Editing a nanobody against a chalcone isomerase domain-containing protein

The target, from a Candidatus Competibacteraceae bacterium: MLDNVQLARNGEGVRKRFGMDIYEMAFYLSRATADAKQAIALPGPKQLRFVAQRRLGGGMLGTALLNGMRKNLPAGQEAFYLPYIGEIVKIFKTEPDIREGQTFRIDLLPNRGTHFYIDDKLKGKPIQASGFNEAVLGIWLGRRPVDVDLKRNLLAGAA

The starting nanobody: QVQLQESGGGLVQAGGSLRLSCAASGRNLDDVIVGWFRQAPGKEREFVATIFWFFPLTYYTDSVKGRFTISRDNAKNTVYLQMNSLKPDDTAVYYCAAQKLNRGDLTLESGYQYWGQGTQVTVSS

Computed backbone of the complex, before any changes:
């Protein structure tokens, strides 16, 4: 239950890099969806849950999120979003490194913005820029996702 | 409170170079984005380039890409704009500006809360 809406797990998978597991994640929304564009456009709240599979440096994690968002923004939209993306970088850079097994999550609320949690504690101010929830989802579900296999697995529950 | 002071403007021939400096002072500089705007005679003030204080990310308007480089020296609390291959169209008063994160589009002056007094750059043909 998020924002008074029942969410279901649409899929889950592991972010891998150079043969190493970085984090496990799960994608939640209100209706099963196999198409990435349809999932991003679906009205209502969405949630991404993560479990670190190794120690994650805050500066490295923030930079990875920034790069992932930038790779999936349409040309000409970067200038609008960069100050808001910078807030994400600041959030993770100012927190302790995320330990193996530690959880973090992103709540994507239609009218209340993007909320970042580490160990279920809200970090930073919610980010309320138009289209920001969709831009964040683009990291994993966009045209140039960080991990093509992960994107497929996050959408597999709707099959 | 952030205070900004520009320096380094002047007269230069087309094809030449200038380096502008923006000295920043004040509190809570760690979440600030510093940018350069310019205003040519009879025109609206336009965005030139920006750099994040806490993370070395830069953004440029298309007309200066490849010619201008923005950089920072956090030990000196100073942002630089290196302007190479200058053209008469670059003639303007150049303003240093700063905004806090989460305040909107980097290219819109309305998002910037702190401004310097400006420095004149004149490029002769």
């Amino acid at each position: 239950m998020l924002d008074n809406v029942q969410l279901a797990r649409n899929g889950e998978g592991v972010r891998k890099r150079f043969g190493m597991d970085i984090y496990e994640m799960a994608f939640y929304l209100s209706r099963a969806t196999a198409d990435a564009k349809q999932a991003i456009a679906l009205p209502g709240p969405k949630q991404l849950r993560f479990v670190a599979q190794r120690r994650l440096g805050g500066g490295m994690l923030g930079t990875a999120l920034l790069n992932g968002m930038r790779k999936n923004l349409p040309a000409g939209q970067e200038a609008f979003y960069l100050p808001y993306i910078g807030e994400i970088v600041k959030i993770f850079k100012t927190e302790p490194d995320i330990r193996e097994g530690q959880t973090f999550r992103i709540d994507l609320l239609p009218n209340r913005g993007t909320h970042f949690y580490i160990d279920d504690k809200l970090k930073g101010k919610p980010i309320q820029a138009s289209g920001f929830n969709e831009a964040v989802l683009g990291i994993w579900l966009g045209r140039r996702p960080v991990d093509v296999d992960l994107k497929r697995n996050l959408l597999a529950g709707a099959a | 409170q952030v205070q900004l002071q520009e320096s380094g403007g002047g007269l230069v021939q087309a094809g030449g170079s200038l380096r502008l400096s923006c000295a920043a002072s004040g509190r809570n500089l760690d979440d600030v984005i510093v940018g350069w705007f310019r205003q040519a005679p009879g025109k609206e003030r336009e965005f030139v380039a920006t750099i994040f204080w806490f993370f070395p990310l830069t953004y440029y308007t298309d007309s200066v890409k490849g010619r201008f480089t923005i950089s920072r020296d956090n030990a000196k609390n100073t942002v630089y704009l290196q302007m190479n291959s200058l053209k008469p169209d670059d003639t303007a008063v150049y303003y240093c500006a700063a905004q806090k994160l989460n305040r909107g589009d980097l290219t819109l002056e309305s998002g910037y809360q702190y401004w310097g007094q400006g420095t004149q750059v004149t490029v002769s043909s």

The site is a helical face of the target, running from Glu78 to Thr94, with Thr63 and Leu66 alongside. The nanobody's CDR1 reaches target Pro83 and Lys90, its CDR2 lays aromatic and aliphatic side chains around target Leu82, Gly86 and Val89, and its CDR3 hydrogen bonds to target Ala79, Pro83 and Tyr84. Numbering is sequential along each chain, with no antibody scheme applied.

All structures and effects here are a model's predictions, plausible but unverified by experiment. Every edit is to the nanobody, and each mutant is compared with the parent sequence, meaning the best design up to that point.

The first mutant takes phenylalanine 54 to histidine, phenylalanine 55 to aspartate, leucine 101 to tyrosine and glycine 104 to threonine. It is predicted to be severely damaging, and no reliable complex emerges. In the parent, the two CDR2 phenylalanines cover target Thr63, Leu66, Gly86, Val89 and Lys90. Polar replacements probably suit this largely nonpolar patch poorly, though the CDR3 edits could also be responsible.

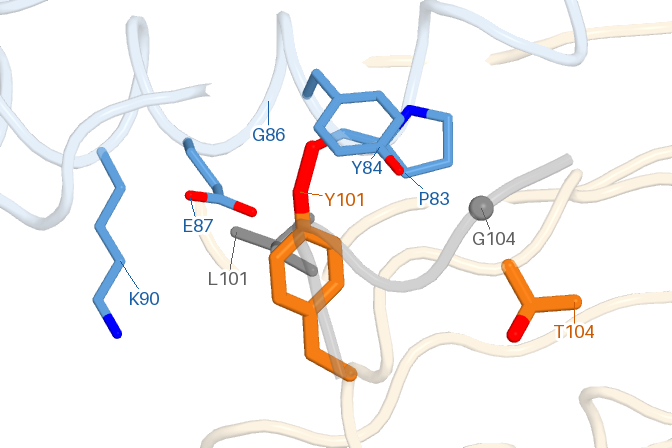
Leucine 101 to tyrosine and glycine 104 to threonine near target Tyr84, Gly86 and Lys90, with old side chains gray, new ones orange and target residues blue. Throughout, dashed lines are the polar contacts of just the one model drawn; the text follows the consensus of the predictions, so the two can differ.

Changing tyrosine 59 to aspartate, alone, is predicted to impair binding severely. The CDR2 tyrosine lies against target Glu78, Ala79 and Leu82, whereas the mutant has no dependable placement. Aspartate removes a broad ring and would bring a negative charge near target Glu78, and either could explain the loss.

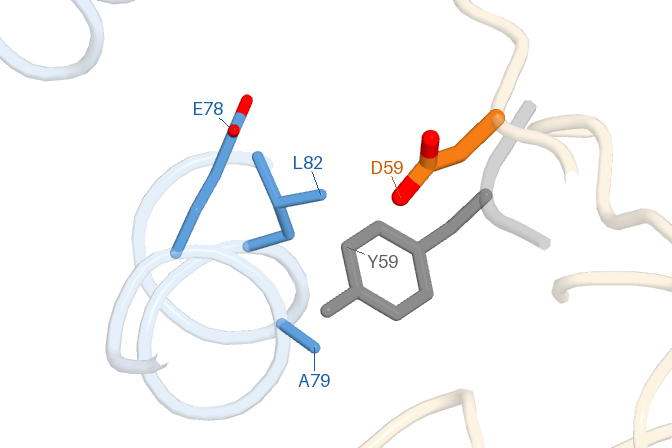
Tyrosine 59 to aspartate, with target Glu78, Ala79 and Leu82.

Next come phenylalanine 54 to tyrosine, asparagine 102 to tryptophan and leucine 106 to phenylalanine, together predicted to be very damaging. The model cannot settle on a binding mode. The parent's Asn102 and Leu106 form main-chain hydrogen bonds with target Pro83 and Ala79, respectively. Such bonds need a close approach, which bulkier side chains may obstruct.

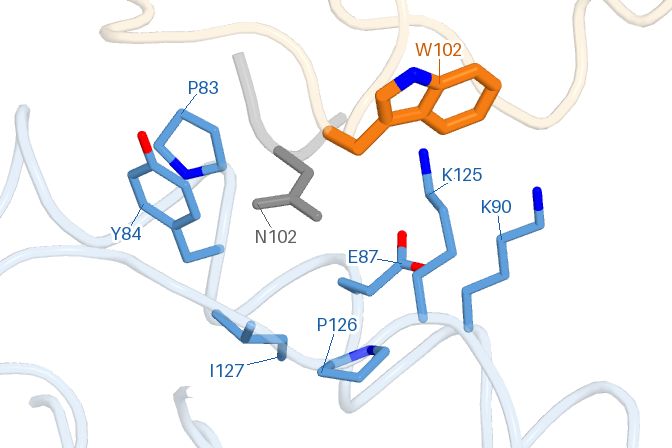
Asparagine 102 to tryptophan, overlaid on the parent's pose, near target Pro83, Tyr84, Glu87 and Lys125.

Aspartate 31 to tyrosine is predicted to improve binding. The CDR1 aspartate forms a salt bridge with target Lys90, while the tyrosine rests against that lysine and extends to target Thr94. An exposed salt bridge is often worth little, so covering more surface with a ring plausibly outweighs it. The gain comes despite the nanobody's Phe54 losing its backbone hydrogen bond to target Lys93. This mutant becomes the parent sequence.

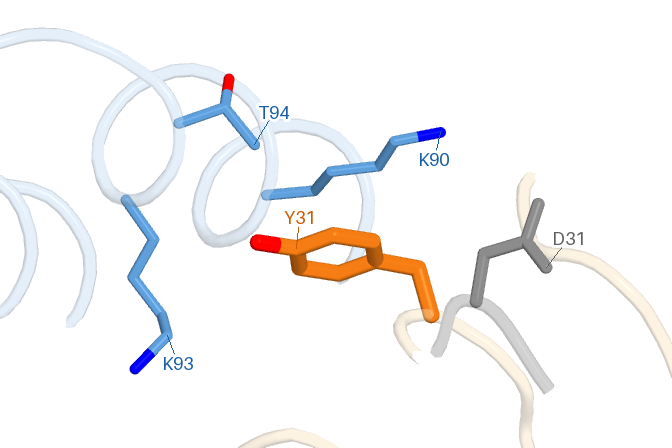
Aspartate 31 to tyrosine, with target Lys90, Lys93 and Thr94.

Combining tyrosine 31 to methionine, tyrosine 59 to phenylalanine, glycine 104 to glutamine and leucine 106 to alanine is predicted to impair binding greatly. No trustworthy complex remains to inspect. Alanine would remove most of the side chain that covers target Ala79, Leu82 and Pro83, and glutamine might disturb the backbone hydrogen bond from position 104 to target Tyr84, but neither edit is tested alone.

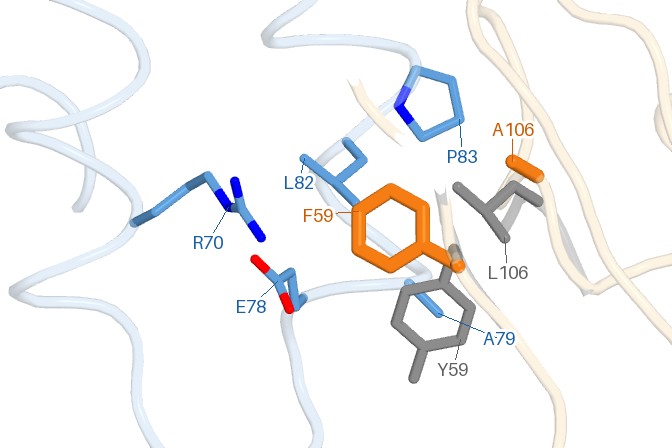
Tyrosine 59 to phenylalanine and leucine 106 to alanine, overlaid on the parent's pose, near target Glu78, Ala79, Leu82 and Pro83.

Valine 34 to isoleucine is predicted to be tolerated, with essentially no change. Neither side chain at this CDR1 position keeps contact with the target, so the extra carbon has little to offer the interface. The parent keeps its valine.

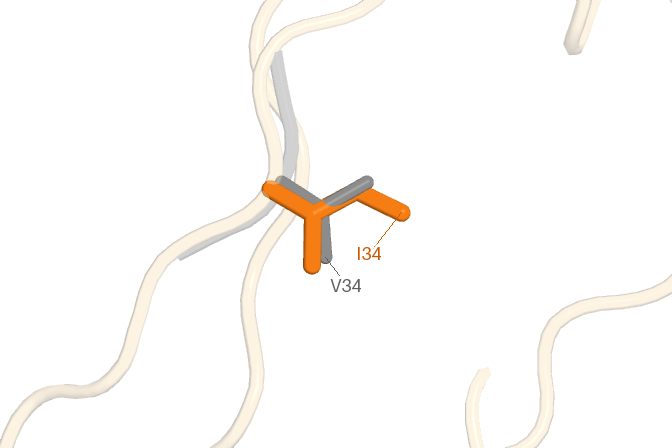
Valine 34 to isoleucine, with no target residue close enough to draw.

A mutant with tyrosine 59 to histidine, leucine 101 to phenylalanine, glycine 104 to asparagine and aspartate 105 to tyrosine is predicted to be highly damaging. Its position on the target is uncertain. In the parent, Leu101 meets target Gly86 and Lys90, and Asp105 meets target Ala79 and Phe80. The CDR3 edits all add bulk to a loop already close to the target, so crowding is one possible cause.

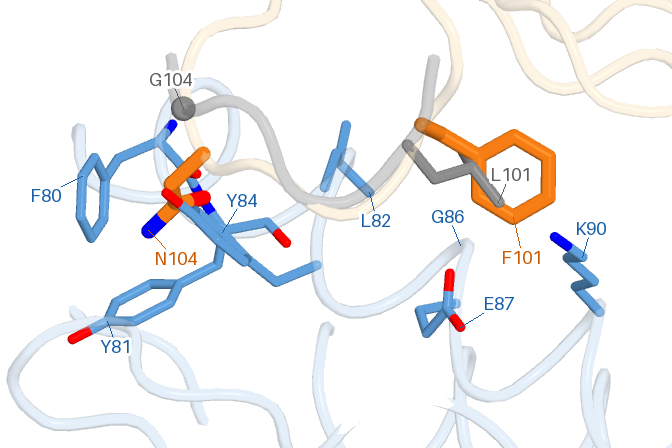
Leucine 101 to phenylalanine and glycine 104 to asparagine, overlaid on the parent's pose, near target Tyr84, Gly86 and Lys90.

With tyrosine 31 to leucine, isoleucine 33 to methionine and phenylalanine 54 to glutamate, the prediction is that binding is strongly impaired. Met33 still touches target Pro83, but Leu31 has no lasting contact, and Glu54 trades the ring's coverage of target Gly86 and Val89 for a backbone hydrogen bond to target Lys93. The nanobody's Phe55 also leaves target Leu66, and its Leu101 leaves target Gly86 and Lys90. New contacts, including a salt bridge from nanobody Asp30 to target Lys90, apparently cannot replace that nonpolar surface.

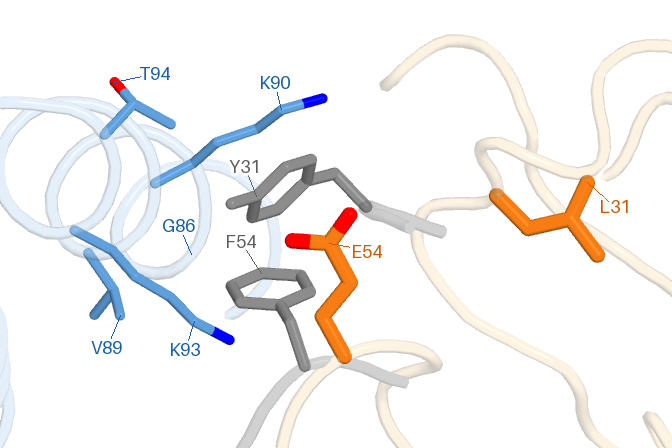
Phenylalanine 54 to glutamate and tyrosine 31 to leucine, with target Gly86, Val89, Lys90, Lys93 and Thr94.

Phenylalanine 55 to methionine, tyrosine 59 to arginine, aspartate 105 to leucine and threonine 107 to valine are jointly predicted to be severely damaging. The mutant finds no convincing fit. It gives up the rings that meet target Leu66 and Val89 on one side and Glu78 and Ala79 on the other, and flexible chains may replace them poorly. Any attraction between the arginine and target Glu78 is not enough to rescue it.

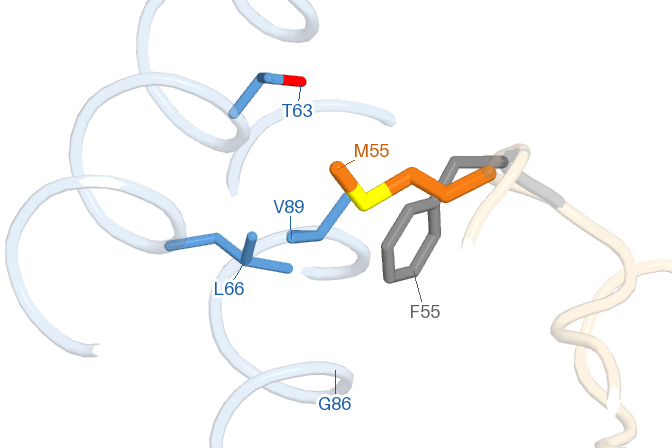
Phenylalanine 55 to methionine, overlaid on the parent's pose, with target Thr63, Leu66, Gly86 and Val89.

The combination of phenylalanine 55 to isoleucine, tyrosine 59 to phenylalanine and leucine 101 to isoleucine is predicted to impair binding. Phe59 holds target Glu78 and Ala79 and adds Leu82, which suggests those contacts do not need the hydroxyl. However, Ile55 keeps target Val89 but misses Leu66, and Ile101 loses hold of target Gly86 and Lys90. The isoleucines look the likelier culprits, since branching next to the backbone changes a side chain's shape and reach.

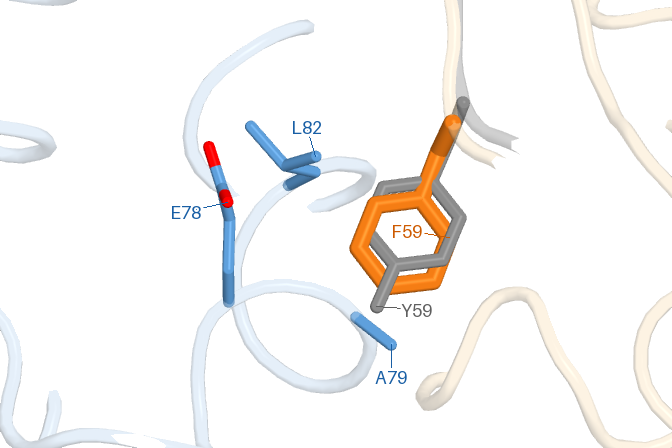
Tyrosine 59 to phenylalanine, with target Glu78, Ala79 and Leu82.

Putting together tyrosine 31 to leucine, isoleucine 33 to valine and glycine 104 to arginine is predicted to be very damaging, and leaves the binding mode unresolved. The CDR1 edits shrink side chains that meet target Lys90, Thr94 and Pro83. Every mutant so far that replaces Gly104 has lost a reliable fit, hinting that the approach to target Tyr84 needs glycine's small size or flexibility, although other edits are always present.

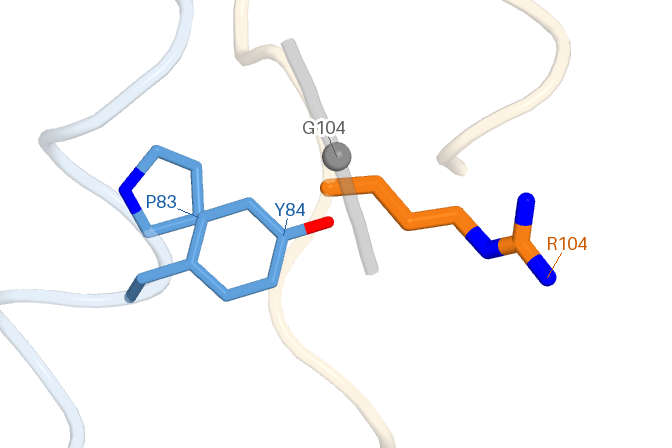
Glycine 104 to arginine, overlaid on the parent's pose, with target Pro83 and Tyr84.

In CDR3, glutamine 99 to methionine, asparagine 102 to alanine and glutamate 109 to proline are predicted to be advantageous as a set. Where glutamine only grazes target Pro83, methionine settles against it, a sensible nonpolar pairing. Ala102 keeps the main-chain bond to target Pro83 and the contact with Tyr84, so neither needs the asparagine amide. The nanobody's Leu101 also gains target Glu87. Position 109 stays clear of the target, though proline might stiffen the loop. The credit cannot be divided, and all three edits enter the parent sequence.

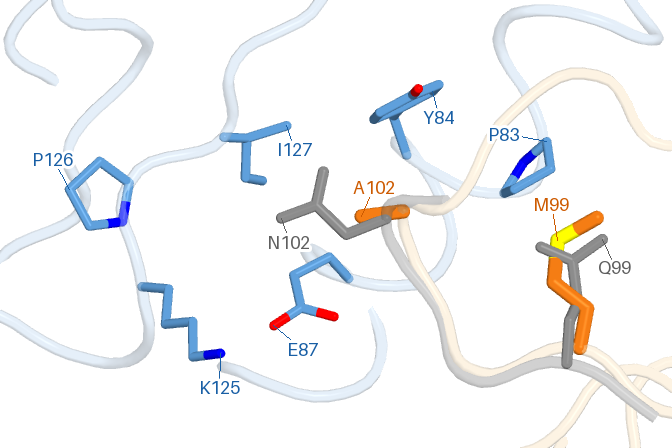
Asparagine 102 to alanine and glutamine 99 to methionine, near target Pro83, Tyr84 and Glu87.

Leucine 57 to tryptophan is predicted to be damaging. The CDR2 leucine sits on target Leu82, while the tryptophan reaches target Leu66, Ile85, Gly86 and Val89 instead. Meanwhile, the nanobody's Phe54 loses target Gly86 and its Phe55 loses target Leu66. The large ring seems to compete with its neighbors for surface they already cover.

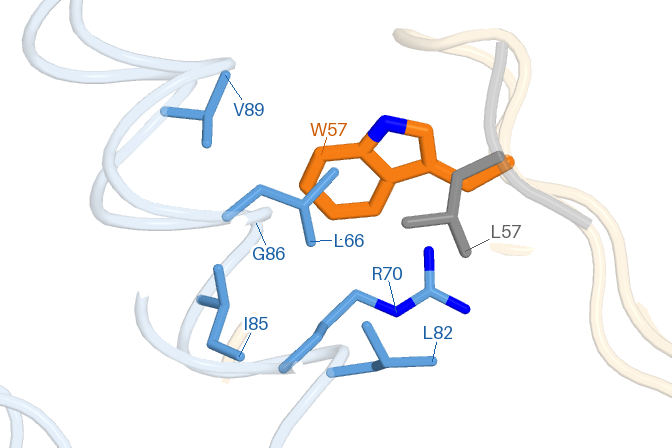
Leucine 57 to tryptophan, with target Leu66, Leu82, Ile85, Gly86 and Val89.

Returning tyrosine 31 to aspartate, along with phenylalanine 55 to isoleucine, arginine 103 to glycine and serine 110 to glutamate, is predicted to impair binding. The salt bridge to target Lys90 comes back at the expense of the Thr94 contact, and Ile55 again misses target Leu66. Position 103 has only a glancing contact either way, and 110 has no steady one. Yet the nanobody's Ala102 and Gly104 lose their backbone bonds to target Pro83 and Tyr84, perhaps because the new glycine loosens CDR3.

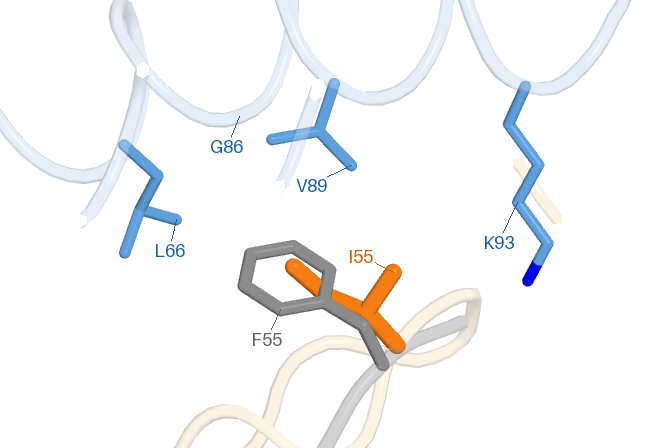
Phenylalanine 55 to isoleucine, with target Leu66, Gly86, Val89 and Lys93.

The mutant with leucine 57 to alanine, alanine 102 to serine and leucine 106 to isoleucine is also predicted to be damaging. Ile106 preserves the leucine's contacts, but Ala57 gives up target Leu82 and merely brushes target Arg70. Ser102 gains a hydrogen bond to target Glu87 while losing the main-chain bond to Pro83, and the nanobody's Gly104 loses its bond to target Tyr84. Even with a new backbone bond from nanobody Thr58 to target Arg70, the exchange appears to be a poor one.

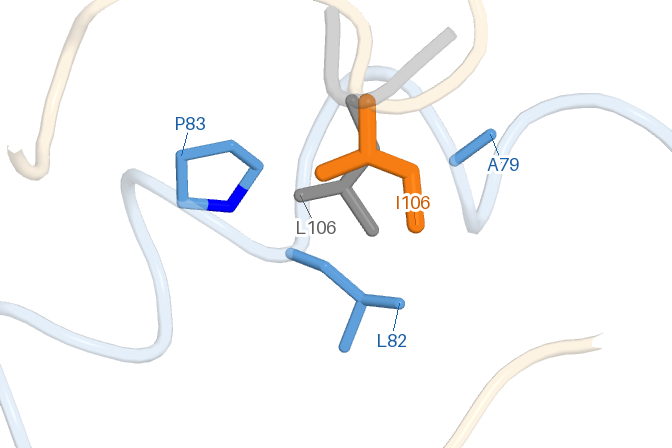
Leucine 106 to isoleucine, with target Ala79, Leu82 and Pro83.

Tyrosine 31 to tryptophan, leucine 106 to methionine, serine 110 to glutamate and glycine 111 to serine are together predicted to improve binding. Trp31 keeps target Lys90 and Thr94 and adds Lys93, probably because a wider ring can cover more of the lysines' hydrocarbon stems. Met106 retains the main-chain bond to target Ala79 and the contacts with Ala79, Leu82 and Pro83. Positions 110 and 111 have no persistent contact, so any contribution from them is unexplained. Tryptophan is the most visible gain, though it is not isolated, and all four edits are kept.

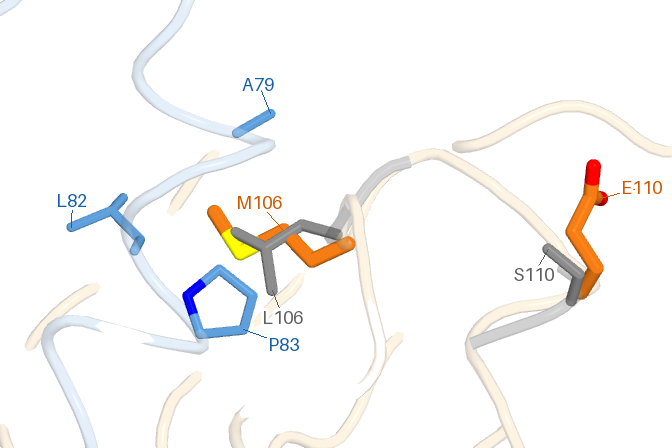
Leucine 106 to methionine and serine 110 to glutamate, with target Ala79, Leu82 and Pro83.

That mutant is the best design overall, predicted to bind far better than the start and with a confidently modelled interface. It carries Trp31, Met99, Ala102, Met106, Pro109, Glu110 and Ser111.

Its sequence is: QVQLQESGGGLVQAGGSLRLSCAASGRNLDWVIVGWFRQAPGKEREFVATIFWFFPLTYYTDSVKGRFTISRDNAKNTVYLQMNSLKPDDTAVYYCAAMKLARGDMTLPESYQYWGQGTQVTVSS

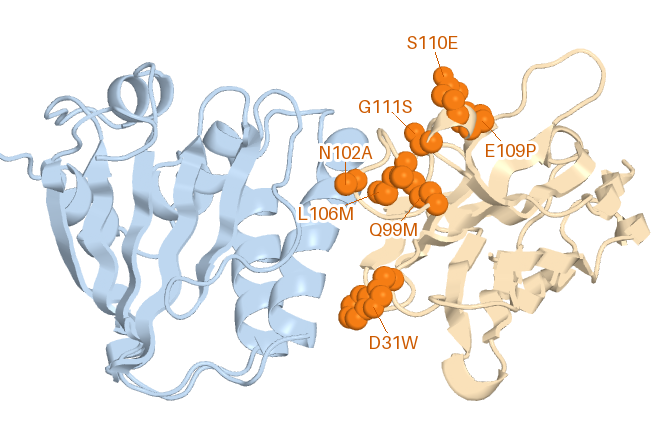
The whole final complex, with the target pale blue, the nanobody pale orange and side chains that differ from the start as orange spheres.

For this target, the predictions favor broad nonpolar coverage of the helical face. In CDR1, that means a large aromatic at 31 over target Lys90, Lys93 and Thr94. In CDR2, it means phenylalanines at 54 and 55 over target Gly86, Val89 and Leu66, a leucine at 57 against target Leu82, and a ring at 59 beside target Glu78 and Ala79. In CDR3, they favor methionine at 99 against target Pro83, leucine at 101, a small residue at 102, glycine at 104 and a medium-sized nonpolar chain at 106, with the backbone bonds to target Ala79, Pro83 and Tyr84 intact.

The clearest things to avoid, each tested alone, are aspartate at 59 and tryptophan at 57. On weaker evidence from combined edits, the predictions also disfavor charges at 54 or 55, extra aromatic bulk in CDR3, and new polar contacts gained at the cost of nonpolar coverage or those backbone bonds.